# Mutational analysis of a minibinder against the Clp R domain of ClpB

## The starting design

The starting design was a 70-residue minibinder that sat against the Clp R domain of the chaperone ClpB from Chlamydia caviae, mainly through its third helix.

Target sequence: MDKISDAVSEALEKAFELAQSAKNPYVSENHFLKCLLENTESLFYLIIKDIHNNPKLLTSAVDEALSLEPSVIEGSAMPKPSPGLQSLLLDAKQEAKDLGDEYLSGDHVLLAFWKSNKEPFASWKKTVKISLDDLKKLIINIRRG

Starting binder sequence: MREIEKEILSEILEEFKRKYGKNPYEFLERFVEKREGKGKSEKRILKLAVFVIEILELFLYFDEEFFRRR

Backbone model:
Amino acid sequence: MDKISDAVSEALEKAFELAQSAKNPYVSENHFLKCLLENTESLFYLIIKDIHNNPKLLTSAVDEALSLEPSVIEGSAMPKPSPGLQSLLLDAKQEAKDLGDEYLSGDHVLLAFWKSNKEPFASWKKTVKISLDDLKKLIINIRRG
Amino acid sequence: MREIEKEILSEILEEFKRKYGKNPYEFLERFVEKREGKGKSEKRILKLAVFVIEILELFLYFDEEFFRRR
């Protein structure tokens, strides 16, 4: 995909495959979040691990949320991006533009999740004792180091 | 791949080109080529390509609205 990092592109592709396999009519922000967390070498995962020593708490909450997604009875149509995924991706693209970055990457996606109030991320965020400013500083340090 | 699925994909690609003035054909060719060697069926690859094009349309629309507001 043009101007999207490989890790984010791969997570979107896997989120589609996950929704298709589960016969979900939508590819949601939770499908995307699940796939972002599964790539333990990605920028997204490394930031999450650095701000919280047990990323499994978020993964478990995401799995529970996904189990509640509707499934179609008849064979899968083409899962479509949910309104929540669409808004998240647009917010992440705005984060990249605000930082002057050419590529949409895991740090922009994380900032979009952080600023949203979408469950289960919002509840997990409350267990992390850092501010948005702290997160931004951490992101800068990880990208340099 | 069924002939109907190929026609639907072609229509989506032409609509994309007409709306945005960009040629997604190069993107789609690279997209399919990269994935044929990964054990995925052509049908699954084309369904995934449709999803990816929908995301790209979203971003292109955002860019147009962004420039109009400036």
């Amino acid at each position: 995909m043009d101007k999207i990092s490989d890790a984010v592109s791969e997570a979107l592709e896997k989120a589609f495959e996950l929704a298709q396999s589960a016969k979900n009519p939508y590819v949601s922000e939770n499908h995307f979040l699940k796939c972002l967390l599964e790539n333990t070498e990605s920028l997204f995962y490394l930031i999450i691990k650095d701000i919280h020593n047990n990323p499994k708490l978020l993964t478990s909450a995401v799995d529970e949320a996904l189990s509640l997604e509707p499934s179609v009875i008849e064979g899968s149509a083409m899962p479509k991006p949910s309104p929540g995924l669409q808004s998240l991706l647009l917010d992440a693209k705005q984060e990249a533009k605000d930082l002057g970055d050419e590529y949409l990457s895991g740090d922009h996606v994380l900032l979009a999740f952080w600023k949203s109030n979408k469950e289960p991320f919002a509840s997990w965020k409350k267990t992390v004792k850092i501010s948005l400013d702290d997160l931004k500083k951490l992101i800068i340090n990880i990208r340099r180091g | 791949m069924r002939e109907i699925e190929k026609e639907i994909l072609s229509e989506i690609l032409e609509e994309f080109k007409r709306k945005y003035g960009k040629n997604p054909y190069e993107f789609l060719e690279r997209f399919v080529e990269k994935r044929e060697g990964k054990g995925k069926s052509e049908k699954r690859i084309l369904k995934l390509a449709v999803f990816v094009i929908e995301i790209l349309e979203l971003f292109l629309y955002f860019d147009e609205e962004f420039f109009r507001r400036r």

Along that helix, Lys47, Leu48, Val50 and Phe51 covered a patch around the target's Phe16 and Met78. Further on, Ile55, Leu58, Phe59 and Phe62 lay against the target helix bearing Leu89, Leu90 and Lys93. Salt bridges flanked this largely nonpolar strip, joining the binder's Arg35 and Lys40 to the target's Glu13 and Glu17, and the binder's Asp63 to the target's Lys93 and Lys97.

All structures, and all gains or losses in binding, were computed rather than measured. In each round, one binder mutation was made in the best design so far, called the parent, and compared with it.

## Round 1: L58F

Leu58, on the binder's third helix, rested against the target's Gln86 and Leu90. Replacing it with phenylalanine was predicted to destabilize the complex. The mutant could not be placed on the target with confidence, so its contacts were unknown, but a rigid ring may have fitted this site less well than leucine.

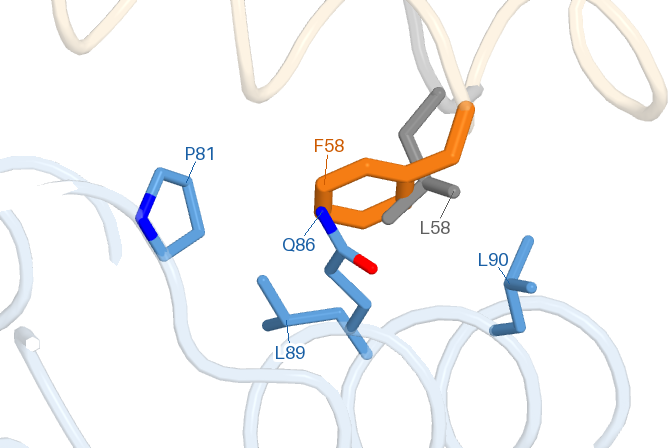
The L58F site, with the old side chain in gray, the new one in orange, and target residues Pro81, Gln86, Leu89 and Leu90 in blue. In every panel, a dashed line is a polar contact in that particular model; the text follows the consensus of the predictions, so the two can differ.

## Round 2: D63H

Histidine was substituted for Asp63, which paired with the target's Lys93 and Lys97 late in the third helix. The design ranked worse and yielded no reliable binding mode. Histidine removed the negative charge and put a larger ring beside the lysines, changes that this round could not separate.

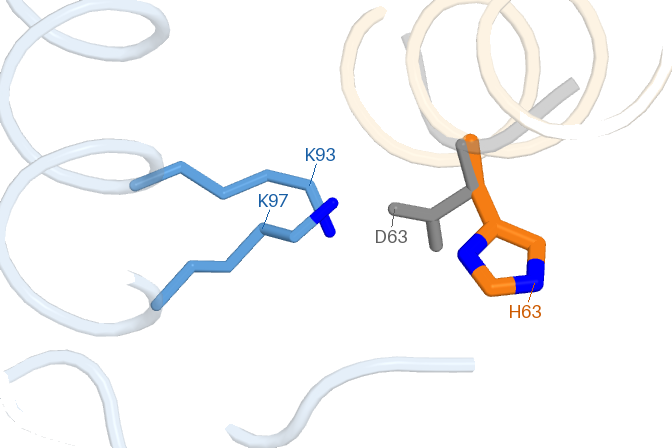
D63H beside the target's Lys93 and Lys97.

## Round 3: F59Y

The binder's Phe59 sat among the target's Ile4, Leu89, Lys93 and Leu104. Changing it to tyrosine was predicted to weaken binding greatly, and the position of the binder became uncertain. Since tyrosine adds only a hydroxyl, the likely cost was crowding or the burial of a polar group in a greasy pocket.

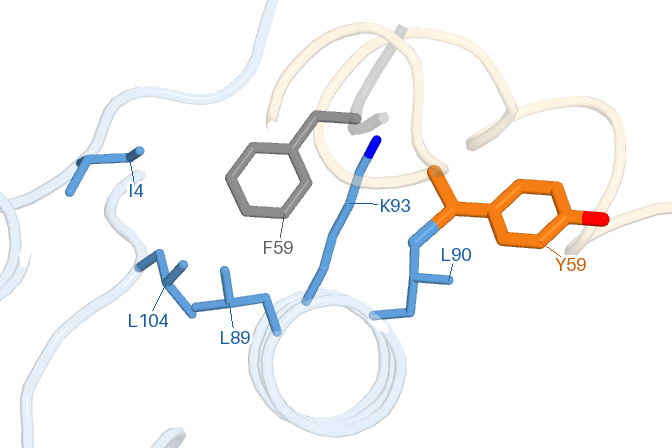
F59Y among target residues Ile4, Leu89, Leu90, Lys93 and Leu104.

## Round 4: L58W

Tryptophan next took the place of Leu58 against the target's Gln86 and Leu90. The predicted effect was negative, and no dependable arrangement of the complex emerged. Together with the phenylalanine result, this suggested that the site accommodated aromatic bulk poorly.

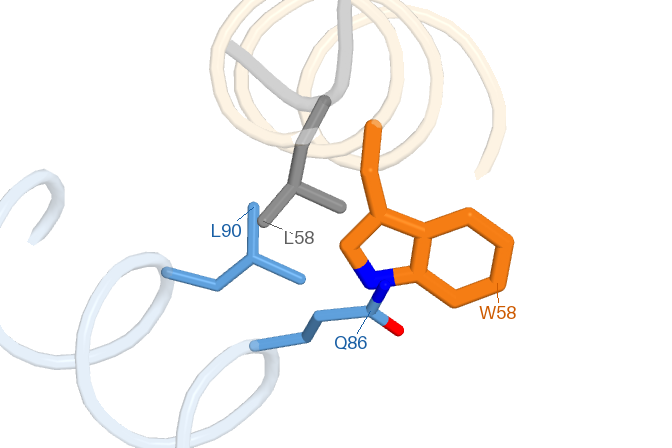
L58W with the target's Gln86 and Leu90.

## Round 5: K47H

Lys47, early in the binder's third helix, lay across the target's Phe16 and Met78. With histidine there, the design ranked about the same, and the parent was retained. His47 kept both contacts and formed a hydrogen bond to the target's Gln20. Elsewhere, the binder's Phe51 reached Leu85 and its Phe66 reached Lys97, while its Leu56 left Met1. The ring apparently covered the patch about as well as the lysine's hydrocarbon stem.

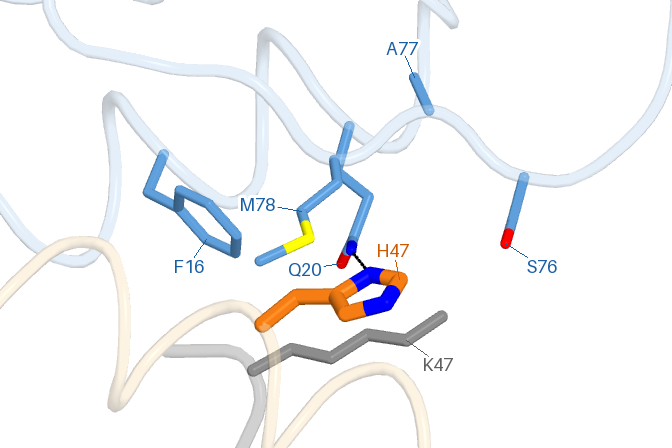
K47H near target residues Phe16, Gln20, Ser76, Ala77 and Met78.

## Round 6: L58D

This mutation put aspartate where Leu58 had met the target's Gln86 and Leu90. The modelled interaction became weaker, with no trustworthy placement of the binder. A carboxylate would probably have shed water beside Leu90 without replacing the lost nonpolar contact.

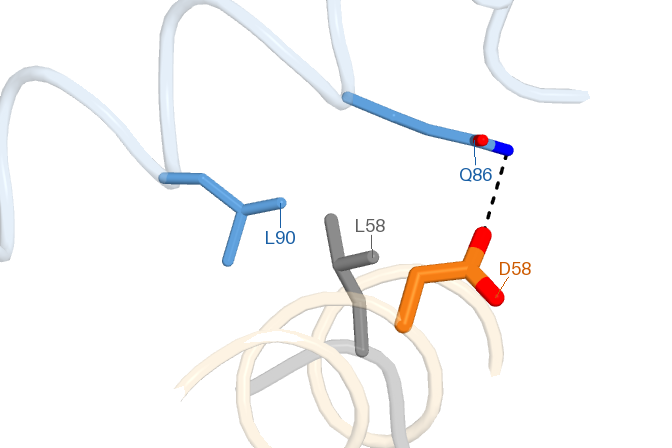
L58D alongside Gln86 and Leu90 of the target.

## Round 7: R44Q

Arg44, near the beginning of the binder's third helix, only grazed the target's Glu17 and Gln20. Its replacement by glutamine was predicted to stabilize the complex, and the mutant became the parent. Gln44 formed a hydrogen bond with Gln20. The shorter amide, able both to donate and to accept hydrogen bonds, was plausibly a better match for this neighbour than the long, mobile arginine.

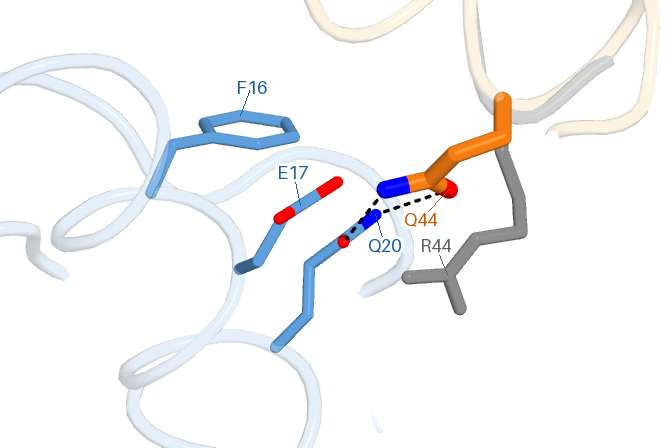
R44Q with the target's Phe16, Glu17 and Gln20.

## Round 8: D63V

In the new parent, valine replaced Asp63, the salt-bridge partner of the target's Lys93 and Lys97. This was predicted to weaken binding. Val63 made no lasting contact with the target, and the binder's Phe62 also lost both lysines. The binder's Ile55 exchanged the target's Leu12 for Pro81. A nonpolar, beta-branched residue, which is poorly suited to helices, may have unsettled this end of the interface.

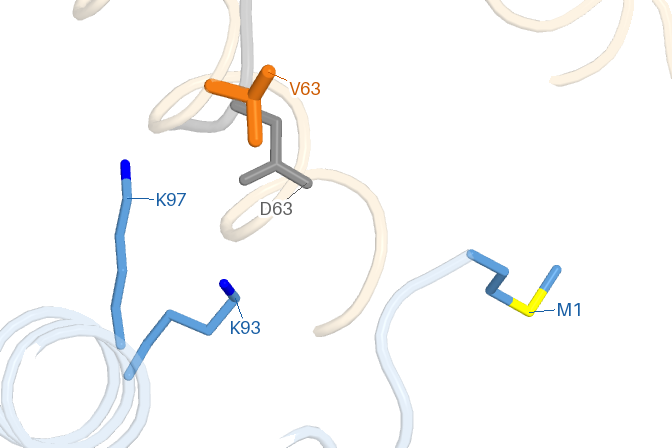
D63V and target residues Met1, Lys93 and Lys97.

## Round 9: R35Q

Arg35, on the binder's second helix, formed a salt bridge with the target's Glu13. Glutamine at this position left predicted binding essentially unchanged and was not carried forward. Gln35 was hydrogen-bonded to Glu13, while the binder's Lys38 gained salt bridges to Glu10 and Glu13. The neighbouring lysine may therefore have compensated for the missing charge.

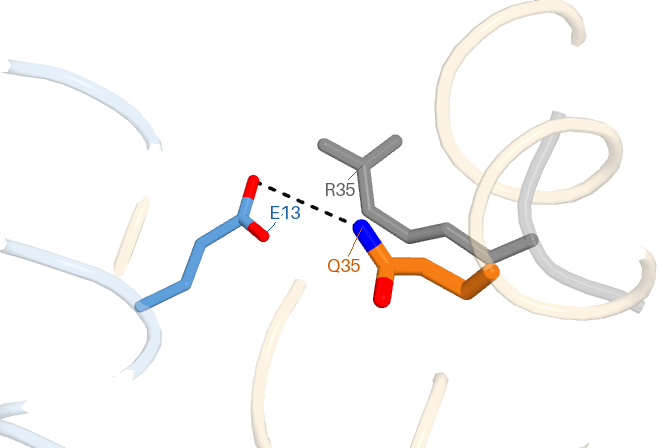
R35Q next to the target's Glu13.

## Round 10: F66I

Phe66, late in the binder's third helix, made only glancing contact with the target's Gln94 and Lys97. The isoleucine mutant ranked level with the parent, which was kept. Ile66 settled against Lys97, and the binder's Gln44 gained a hydrogen bond to Glu17. The position was probably too peripheral for the exchange to matter.

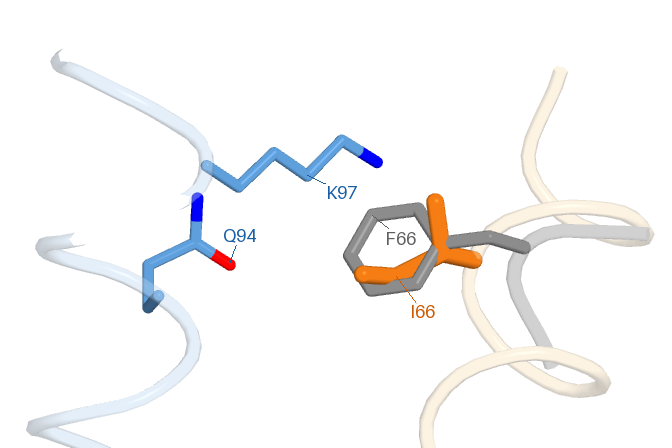
F66I near the target's Gln94 and Lys97.

## Round 11: D63N

Asparagine was introduced in place of Asp63, opposite the target's Lys93 and Lys97. The predicted effect was neutral, so aspartate stayed. Asn63 had no persistent target contact, which implied that the salt bridges were dispensable. The penalties for histidine and valine were thus better explained by their size, shape or polarity than by loss of charge alone.

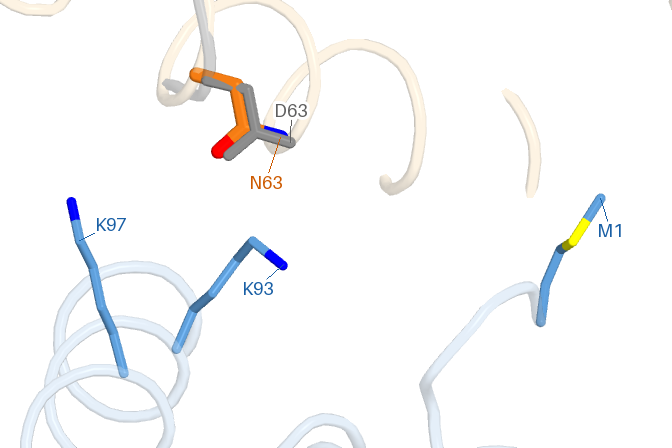
D63N with Met1, Lys93 and Lys97 of the target.

## Round 12: N23K

Asn23, on the binder's second helix, had no regular contact with the target. Mutating it to lysine was predicted to strengthen binding greatly, and this design became the parent, carrying R44Q as well.

Lys23 did not engage the target either. Instead, the binder's Phe27 met Ile4, its Phe31 met Ser9, and its Lys40 gained a salt bridge to Glu13, while its Phe62 lost Lys93. The effect was presumably indirect: lysine favors helices more than asparagine does, and may have helped seat the second helix. The contacts alone did not establish the cause.

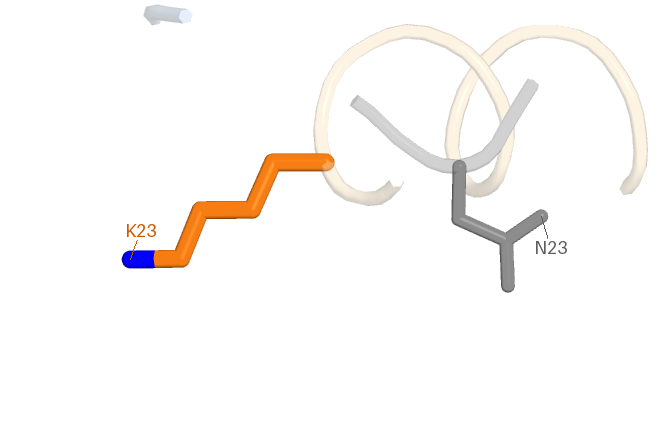
N23K, with the old binder laid onto the new pose and no target residue close enough to be drawn.

## Round 13: L58V

Leu58, still against the target's Gln86 and Leu90, was shortened to valine. The modelled interaction held steady, and the parent remained. Val58 preserved both contacts, and the binder's Ile55 picked up Pro81. Although tested in a later parent than the aromatic and acidic variants, valine supported the inference that a compact aliphatic group suited this site.

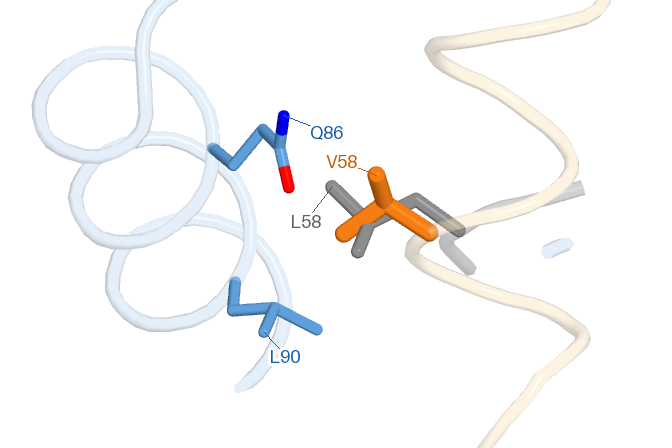
L58V against the target's Gln86 and Leu90.

## Round 14: K47Y

In this parent, Lys47 touched the target's Phe16, Ala77 and Met78. A change to tyrosine made no clear difference to the ranking and was not adopted. Tyr47 covered the same residues, while the binder's Phe59 lost contact with Leu90. The site seemed open enough to accept a large ring without rewarding it.

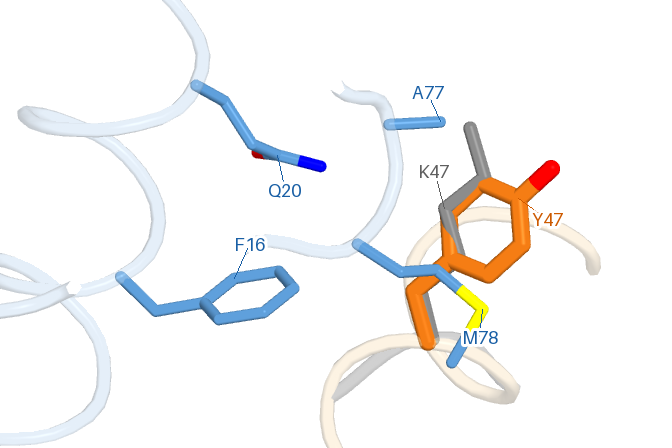
K47Y with target residues Phe16, Gln20, Ala77 and Met78.

## Round 15: K47L

Leucine was then tried in place of Lys47, over the target's Phe16, Ala77 and Met78. It was predicted neither to stabilize nor to destabilize the complex, and lysine was retained. Leu47 reproduced those contacts. As with histidine and tyrosine, the result suggested that covering the patch did not depend on a particular charge or shape.

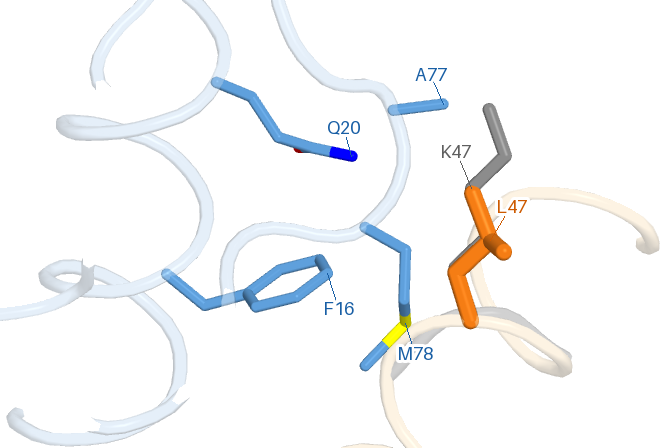
K47L beside the target's Phe16, Gln20, Ala77 and Met78.

## Round 16: F59L

Phe59, by now in contact with the target's Ile4, Leu89, Leu90, Lys93 and Leu104, was changed to leucine. The mutant ranked about equal to the parent and did not replace it. Leu59 reached only Leu89 and Lys93. Set beside the earlier tyrosine result, this suggested that nonpolar character mattered more here than an aromatic ring or complete filling of the pocket.

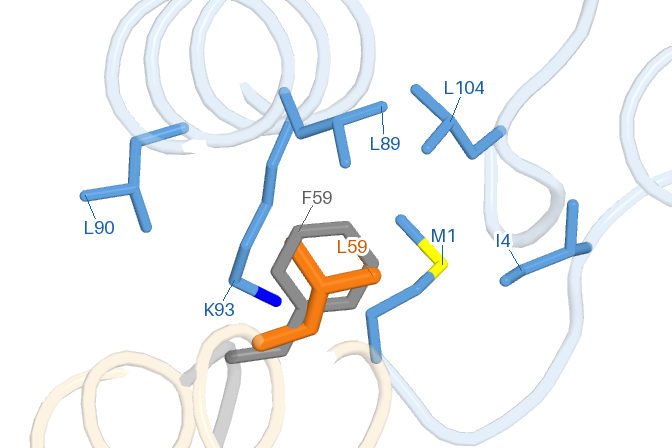
F59L among target residues Met1, Ile4, Leu89, Leu90, Lys93 and Leu104.

## The final design

The best design was R44Q+N23K, which ranked far better than the start and had a confidently predicted interface.

Final binder sequence: MREIEKEILSEILEEFKRKYGKKPYEFLERFVEKREGKGKSEKQILKLAVFVIEILELFLYFDEEFFRRR

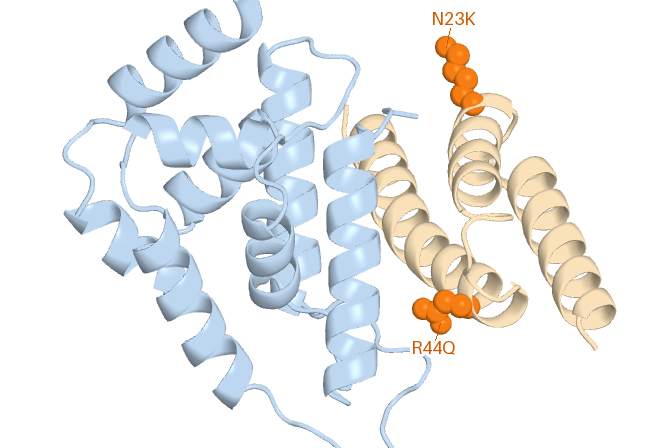
The final complex, with the target in pale blue, the binder in pale orange and the side chains that differ from the start as orange spheres.

## What the target wants from a binder

The predictions favored a nonpolar helical face running from the target's Phe16 and Met78 to its Leu89 and Leu90. Binder residues Leu48, Val50, Phe51, Ile55 and Phe62 supplied much of this face, although none was varied. Position 58 suited leucine or valine, with phenylalanine, tryptophan and aspartate best avoided. Position 59 accepted phenylalanine or leucine, whereas tyrosine was strongly disfavored.

The edges were more permissive. Binder position 47 took lysine, histidine, tyrosine or leucine, position 35 arginine or glutamine, and position 66 phenylalanine or isoleucine. At position 63, the predictions favored a small polar residue, aspartate or asparagine, over histidine or valine.

Finally, the best model set the binder's Arg30, Lys34, Arg35 and Lys40 against the target's acidic Asp6, Glu13 and Glu17, with Phe27 and Phe31 resting on the target's Ile4 and Ser9. The gains in predicted binding came from outside the nonpolar core, and favored glutamine at position 44, within hydrogen-bonding reach of the target's Gln20, and lysine over asparagine at position 23, away from direct contact.